Target, the pilus assembly protein PilZ from a Gammaproteobacteria bacterium: MAISVKPGILPYHISDRATLYRSYMPYLKYGGLFVEIDKPYQLGDEIFLLLTLIDEPEKIPIAGEIVWVTPVNAQNNHKAGIGIHFTDNNEFMVTLREKIARYIQEIDASSLTQTM

Starting design, a 70-residue minibinder: MPEEERRVLDRVARFLRRRGYDVRSPEDMDLYPASREDPNSYIIFVAYRGRLIVVRYRGDDDIELLREFR

This is the structural model for those sequences.
């Protein structure tokens, strides 16, 4: 049988706070994440993200739906990516959003010092 | 396929069968390390009747069904 009906599994590593800040989409219901990947995804596809977040020891399993697709820009070698809308509101996702908020708060505190 | 990973998949399959999922083949399962600080901790993806089931294994007495995709 063809594999076309199986949801994708995507391991992904966000290695630093700046990348997390740029990738995180807090304005989506339950949040979302922009992921740099060059694979043929379509809007509305279900995806399961297995996230390694910075230096967190445990990977974070995230259920999502693709709401954004950015194709490769051949002229400027821009990286392809997908926007993943988090689709669950369970204890794991509450913990994830709290962790992300803490990492982003640390950036904001540093930025406030610099702007002053 | 390492012996430890096969043993974990067998236990996860038994866990799922007790919950009504007739999971029979390890070939329908993918195993990922879940934590760099706990080498016995895994996330397992199980293809089942056109669905994807996600399980966290932390030990024989600590298996948790996390998500079922339609």
């Amino acid at each position: 049988m063809a594999i076309s009906v199986k949801p994708g599994i995507l391991p992904y590593h966000i290695s630093d706070r700046a990348t997390l800040y740029r990738s995180y989409m807090p304005y989506l219901k339950y949040g979302g994440l922009f992921v740099e990947i060059d694979k043929p995804y379509q809007l509305g596809d279900e995806i399961f993200l297995l996230l390694t977040l910075i230096d967190e020891p445990e990977k974070i399993p995230i259920a999502g739906e693709i709401v954004w697709v950015t194709p490769v820009n051949a002229q400027n070698n821009h990286k392809a990516g997908i926007g993943i809308h988090f689709t669950d509101n369970n204890e794991f996702m509450v913990t994830l959003r709290e962790k992300i908020a803490r990492y982003i708060q640390e950036i904001d505190a540093s930025s406030l010092t610099q702007t002053m | 396929m390492p012996e430890e990973e096969r043993r974990v998949l067998d236990r996860v399959a038994r866990f799922l069968r007790r919950r009504g999922y007739d999971v029979r083949s390890p070939e329908d399962m993918d195993l990922y390390p879940a934590s760099r600080e706990d080498p016995n901790s895994y996330i397992i993806f199980v293809a089942y009747r056109g669905r994807l089931i996600v399980v966290r294994y932390r030990g024989d007495d600590d298996i948790e069904l996390l998500r079922e995709f339609r």

The site comprised a largely nonpolar patch on the target's strands (I9, F48, L50, P61, A63) and an acidic loop running from its D55 to K59. The binder laid its four strands over the patch, while its loop at positions 34–37 ran along the target loop. All structures and binding effects were calculated; none came from experiment. Each step was compared with the template, the best design up to that point.

## Step 1: R14E, I43Y, R67F

Versus the starting design, the R14E/I43Y/R67F variant was predicted to be a far stronger binder. On strand 2, I43 had only grazed target L50 and P61; Y43 packed against both and against target K59, whose backbone it hydrogen-bonded. On strand 4, F67 traded a salt bridge to target D88 for contact with target F48 and F92. Helix position 14 stayed off the interface. The aromatic rings probably covered the nonpolar patch better, and all three mutations entered the template.

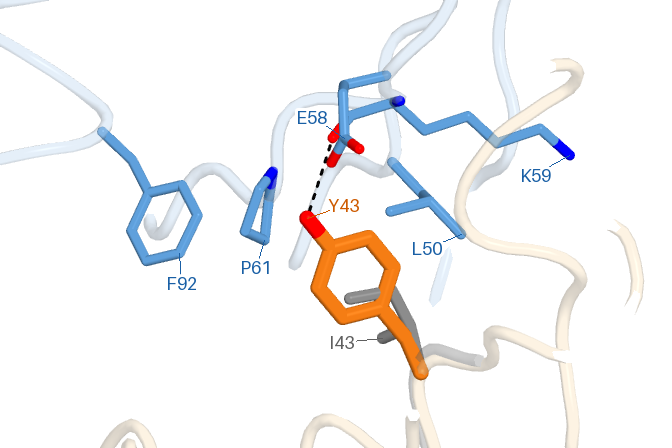
I43Y near target L50, K59, P61 and F92, with the old side chain gray, the new one orange and target residues blue. Here and below, any dashes link polar atoms that lie close in one sampled model; the description keeps to bonds found in a majority of the models.

## Step 2: A34I, F69L

With A34I and F69L, predicted affinity was greatly lowered. Loop residue I34 kept its backbone bond to target K59 and added contact with target E58. On strand 4, L69 met target F48 instead of E46 and A63. The binder shifted, and its R36 lost hydrogen bonds to the backbone of target D55, E56 and P57, a plausible cause of the decline.

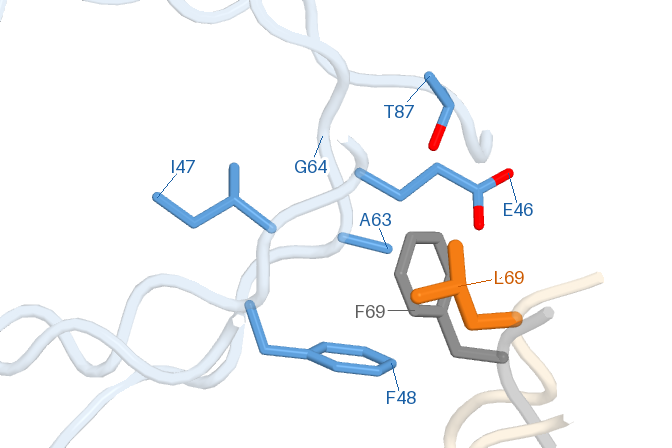
F69L near target E46, I47, F48 and A63.

## Step 3: A34I, A47R

The prediction for A34I with A47R was reduced binding. I34 again lay against target E58. On strand 2, where alanine had made no lasting contact, R47 hydrogen-bonded to the backbone of target P7. The salt bridge to target E58 passed from binder R56 to R58. These contacts did not explain the loss.

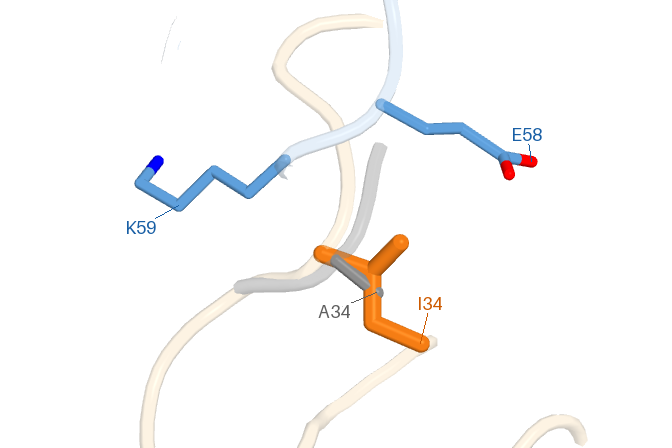
A34I near target E58 and K59.

## Step 4: E37R, L52P

The modelled binding of E37R/L52P was judged worse than the template's. Loop position 37 rested on target P57 with either side chain. On strand 3, L52 had packed against target I9 and F48, but proline only brushed target G8, and binder F45 lost target F48 and L50. Proline lacks a backbone NH and may also have distorted the strand.

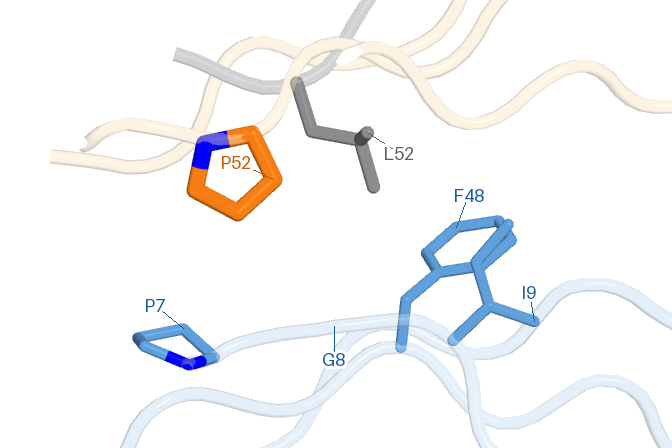
L52P near target P7, G8, I9 and F48.

## Step 5: A34I, F45D

Carrying A34I and F45D, the binder was expected to engage the target less readily. I34 behaved as before. On strand 2, F45 had covered target I9, F48 and L50; aspartate kept only I9, bonding to its backbone, and binder Y43 lost target K59. A carboxylate is probably costly to bury on this nonpolar surface.

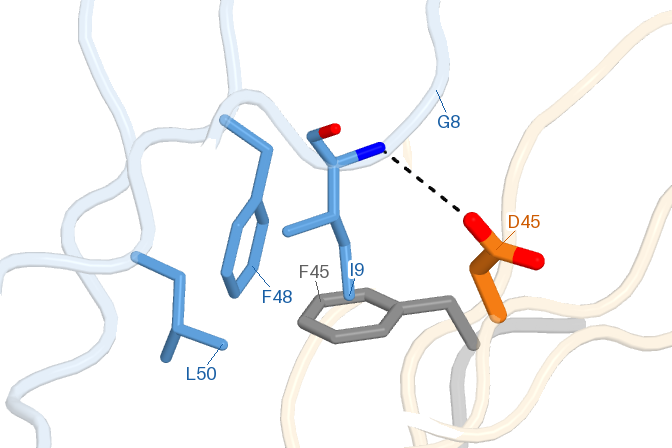
F45D near target G8, I9, F48 and L50.

## Step 6: A34I, Y42F, A47R

The A34I/Y42F/A47R variant was predicted to be weaker than the template. I34 again touched target E58, and position 42 on strand 2 remained outside the interface. R47 now lay against target K6, bringing two positive charges together, while binder R36 lost its bonds to target D55 and E56. Either change could have hurt.

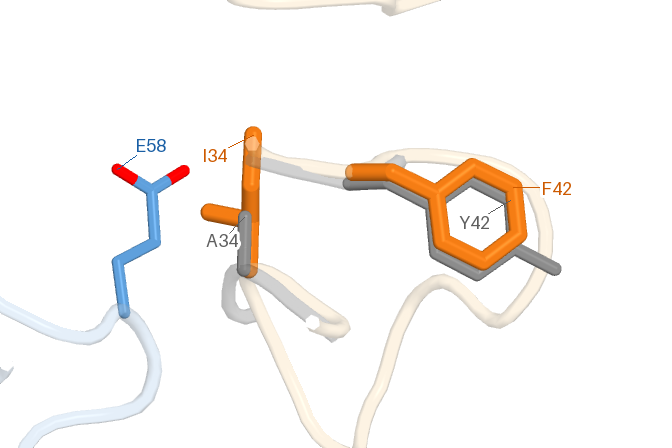
A34I and Y42F, shown with target E58.

## Step 7: R36Y, F69Q

R36Y and F69Q together sharply lowered the computed affinity. R36 had hydrogen-bonded along the backbone of target D55–P57, and F69 had packed against target E46 and A63. The variant could not be placed reliably, so its contacts were unknown. Tyrosine lacks arginine's charge and multiple donors, which may matter beside this acidic loop.

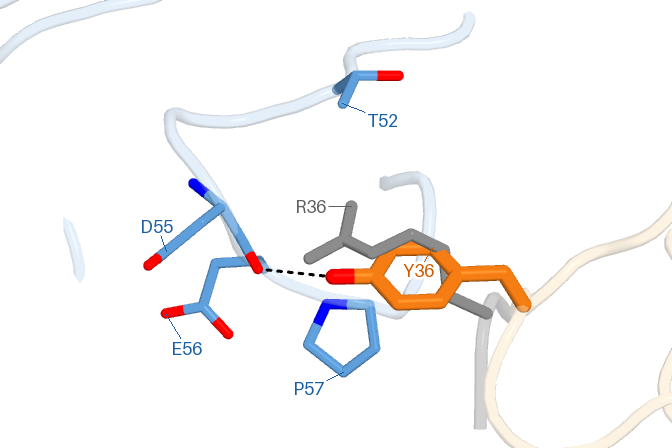
R36Y near target T52, D55, E56 and P57.

## Step 8: S35T, F69M

S35T with F69M was predicted to reduce binding. In the loop, serine had made only glancing contact, whereas T35 bonded to the backbone of target P57 and packed against target E58. M69 kept target A63 and exchanged target E46 for F48. Nothing in these contacts clearly accounted for the result.

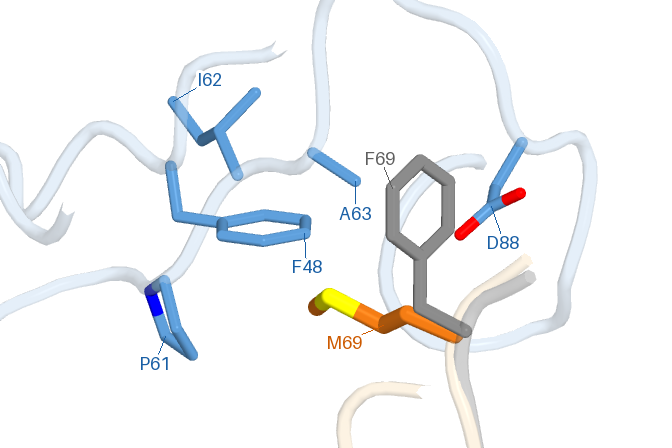
F69M near target F48, P61, A63 and D88, with the old binder laid onto the new pose.

## Step 9: R56K, F69R

The predicted binding of R56K/F69R was judged about equivalent, and the template was retained. On strand 3, lysine preserved the salt bridge to target E58. R69 lay across target F48 and A63 and hydrogen-bonded to target T87. Arginine's long aliphatic stem may have substituted for the ring.

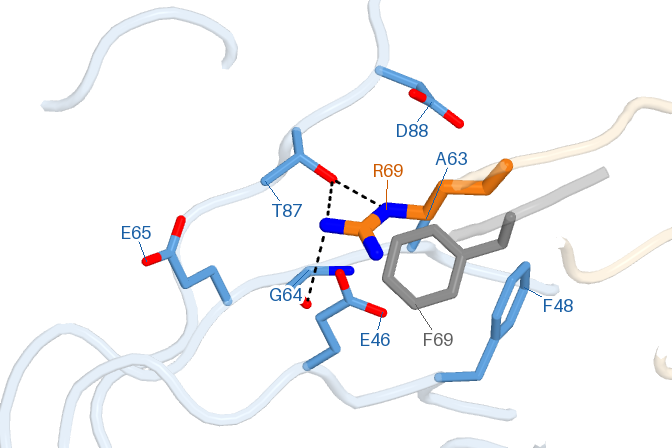
F69R near target E46, F48, A63 and T87.

## Step 10: D30E, A34I, A47R

With D30E, A34I and A47R, the binder was modelled as binding less readily. On strand 1, the longer E30 gave up aspartate's salt bridge to target K6 and only grazed target I9. R47 contacted target K6 and P7, and I34 again met target E58. Every A34I variant had fared worse, casting suspicion on the branched side chain, although it was never tested alone.

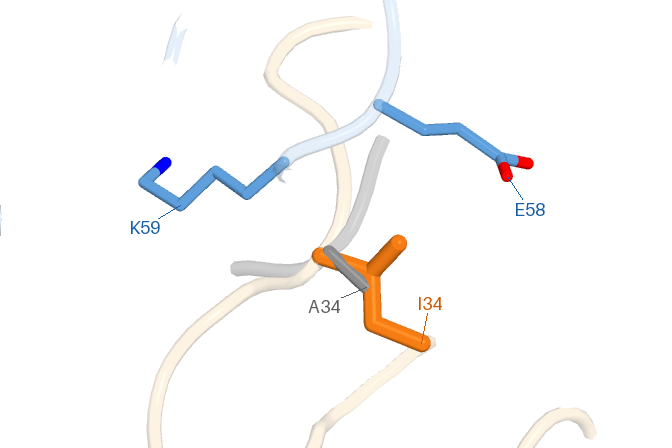
A34I near target E58 and K59.

## Step 11: F45A, A47R

Versus the template, F45A/A47R was predicted to be the stronger binder. A45 kept target I9 but relinquished target F48 and L50, while R47 bonded to the backbone of target P7. Binder P33 gained a backbone bond to target K59, and F67 reached target I62. Removing the ring may have let the binder settle more closely. Both mutations were carried forward, and the result suggested that A47R was not harmful in itself.

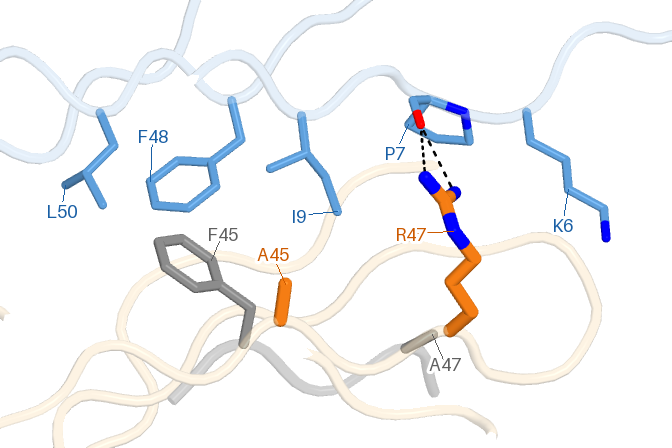
F45A and A47R near target K6, P7, I9, F48 and L50.

## Step 12: A34Y, A45S, V54S

A34Y, A45S and V54S lowered predicted affinity by a wide margin. Y34 spread over target E58 and K59, and neighboring binder P33 lost its bond to target K59. S45 still touched target I9, and S54 on strand 3 still touched target F48, but each now presented a hydroxyl to a nonpolar partner. Loop crowding and buried polarity were both plausible causes.

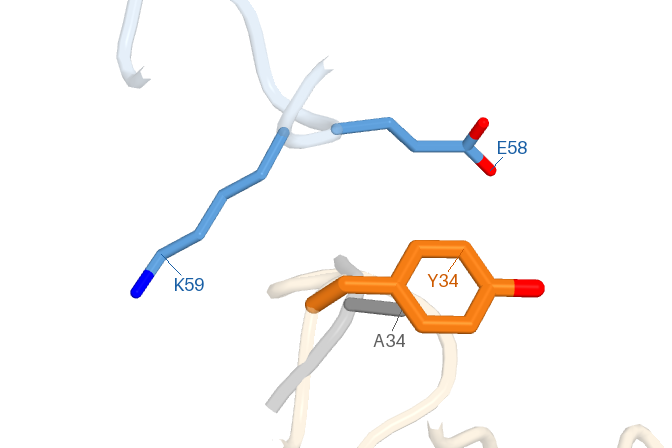
A34Y near target E58 and K59.

## Step 13: E37A, F67L

The prediction for E37A with F67L was much reduced binding. A37 removed an acidic charge near target E58 but scarcely reached target P57. F67 had spanned target F48, P61, I62 and A63, of which leucine retained only F48. The lost packing at both positions probably outweighed any relief of repulsion.

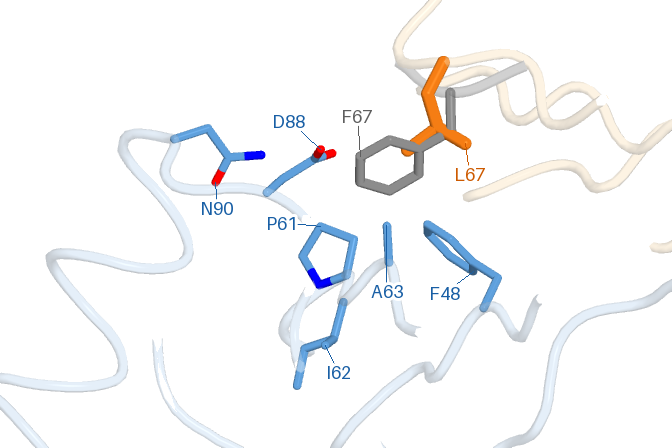
F67L near target F48, P61, I62 and A63.

## Step 14: E37R, F69L

The computed binding of E37R/F69L was judged better, and this variant became the template. R37 kept contact with target P57 while removing the like-charge pairing with target E58. L69 preserved phenylalanine's contacts with target P7, E46, I47, F48 and A63, and binder Y43, A45 and R47 gained target F92, F48 and V5, respectively. Both mutations had appeared in losing variants, so their effects probably depended on the accompanying residues.

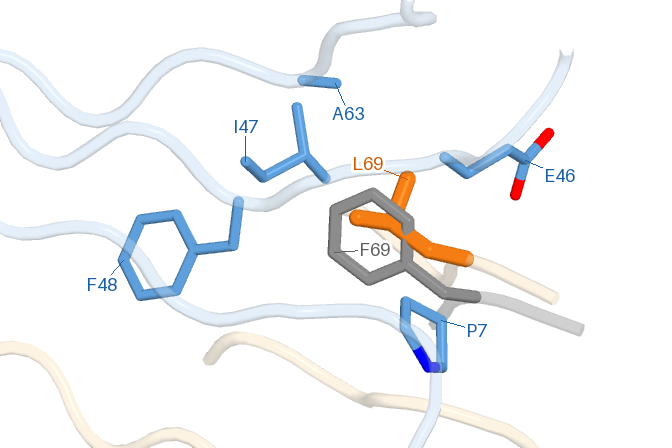
F69L near target P7, E46, I47, F48 and A63.

## Step 15: L52P, L66A

With L52P and L66A, the binder was expected to bind far less readily. Leucine at 52 had covered target P7, I9 and F48; proline made only faint contact with P7. On strand 4, A66 no longer reached target P61 or F92, and binder Y43 lost target K59 and F92. Both leucines appeared to supply useful nonpolar packing.

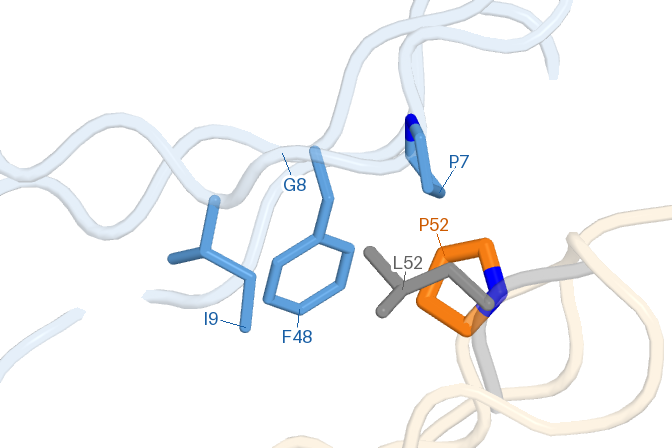
L52P near target P7, G8, I9 and F48.

## Step 16: A45E, L52M

The A45E/L52M variant was predicted to be much weaker than the template. E45 left target F48 for G8 and I9, bonding to the I9 backbone as aspartate had. M52 kept target F48 and met G8 but lost P7 and I9. Binder Y43 also lost its hydrogen bond to target K59. As in step 5, a backbone bond may not have repaid the burial of an acid.

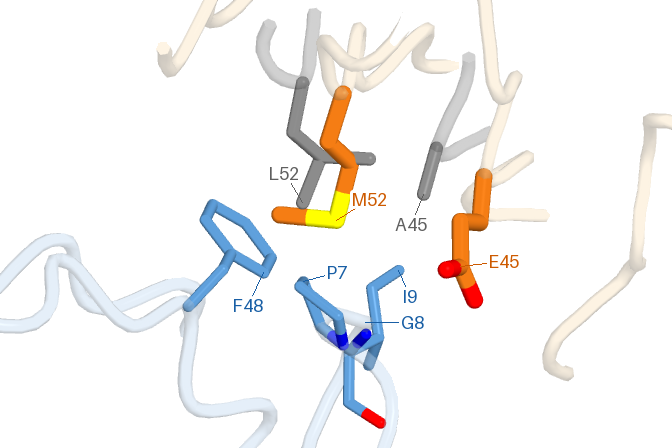
L52M and A45E near target P7, G8, I9 and F48.

## Step 17: Y32R, A45E

Y32R combined with A45E greatly lowered the modelled affinity. On strand 1, Y32 had packed against target I9 and L50, while A45 had touched target F48. No dependable pose emerged for the variant. Both mutations directed charges toward the nonpolar patch, which probably disfavored the complex.

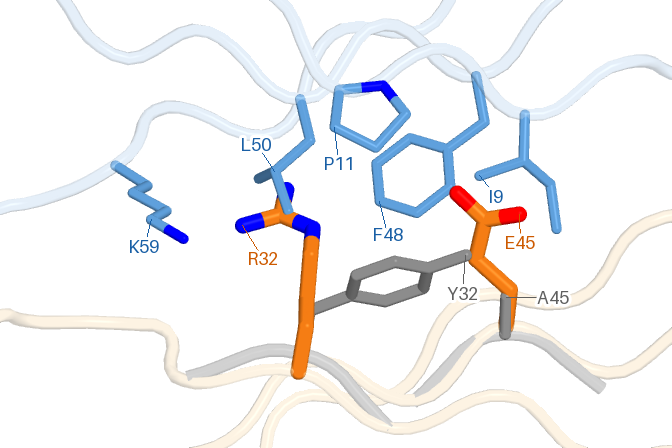
Y32R and A45E near target I9, P11, F48 and L50, with the variant laid onto the earlier design's pose.

## Final design and site preferences

The best design came from step 14 and carried R14E, E37R, I43Y, F45A, A47R, R67F and F69L. It was predicted to bind far better than the start, with a confidently modelled interface.

Final sequence: MPEEERRVLDRVAEFLRRRGYDVRSPEDMDLYPASRRDPNSYYIAVRYRGRLIVVRYRGDDDIELLFELR

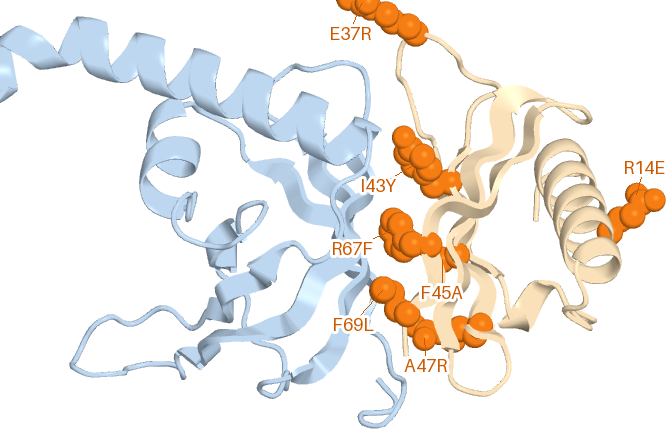
The final complex, with the target pale blue, the binder pale orange and side chains differing from the start as orange spheres.

Because mutations were always combined, preferences at single positions remained inferences. The predictions favored nonpolar cover of the target patch: aromatics at binder positions 32, 43 and 67, leucines at 52 and 66, valine at 54, and a small alanine at 45. Position 69, over target F48 and A63, accepted leucine, phenylalanine or arginine, depending on context.

Along the target's acidic loop, they favored alanine at binder position 34, backbone-bonded to target K59, and arginines at 36 and 37. At the rim, binder R47 bonded to the backbone of target P7, and R56 paired with target E91. They disfavored larger residues at 34, acidic or polar residues at 45, proline at 52, and smaller side chains at 66 or 67.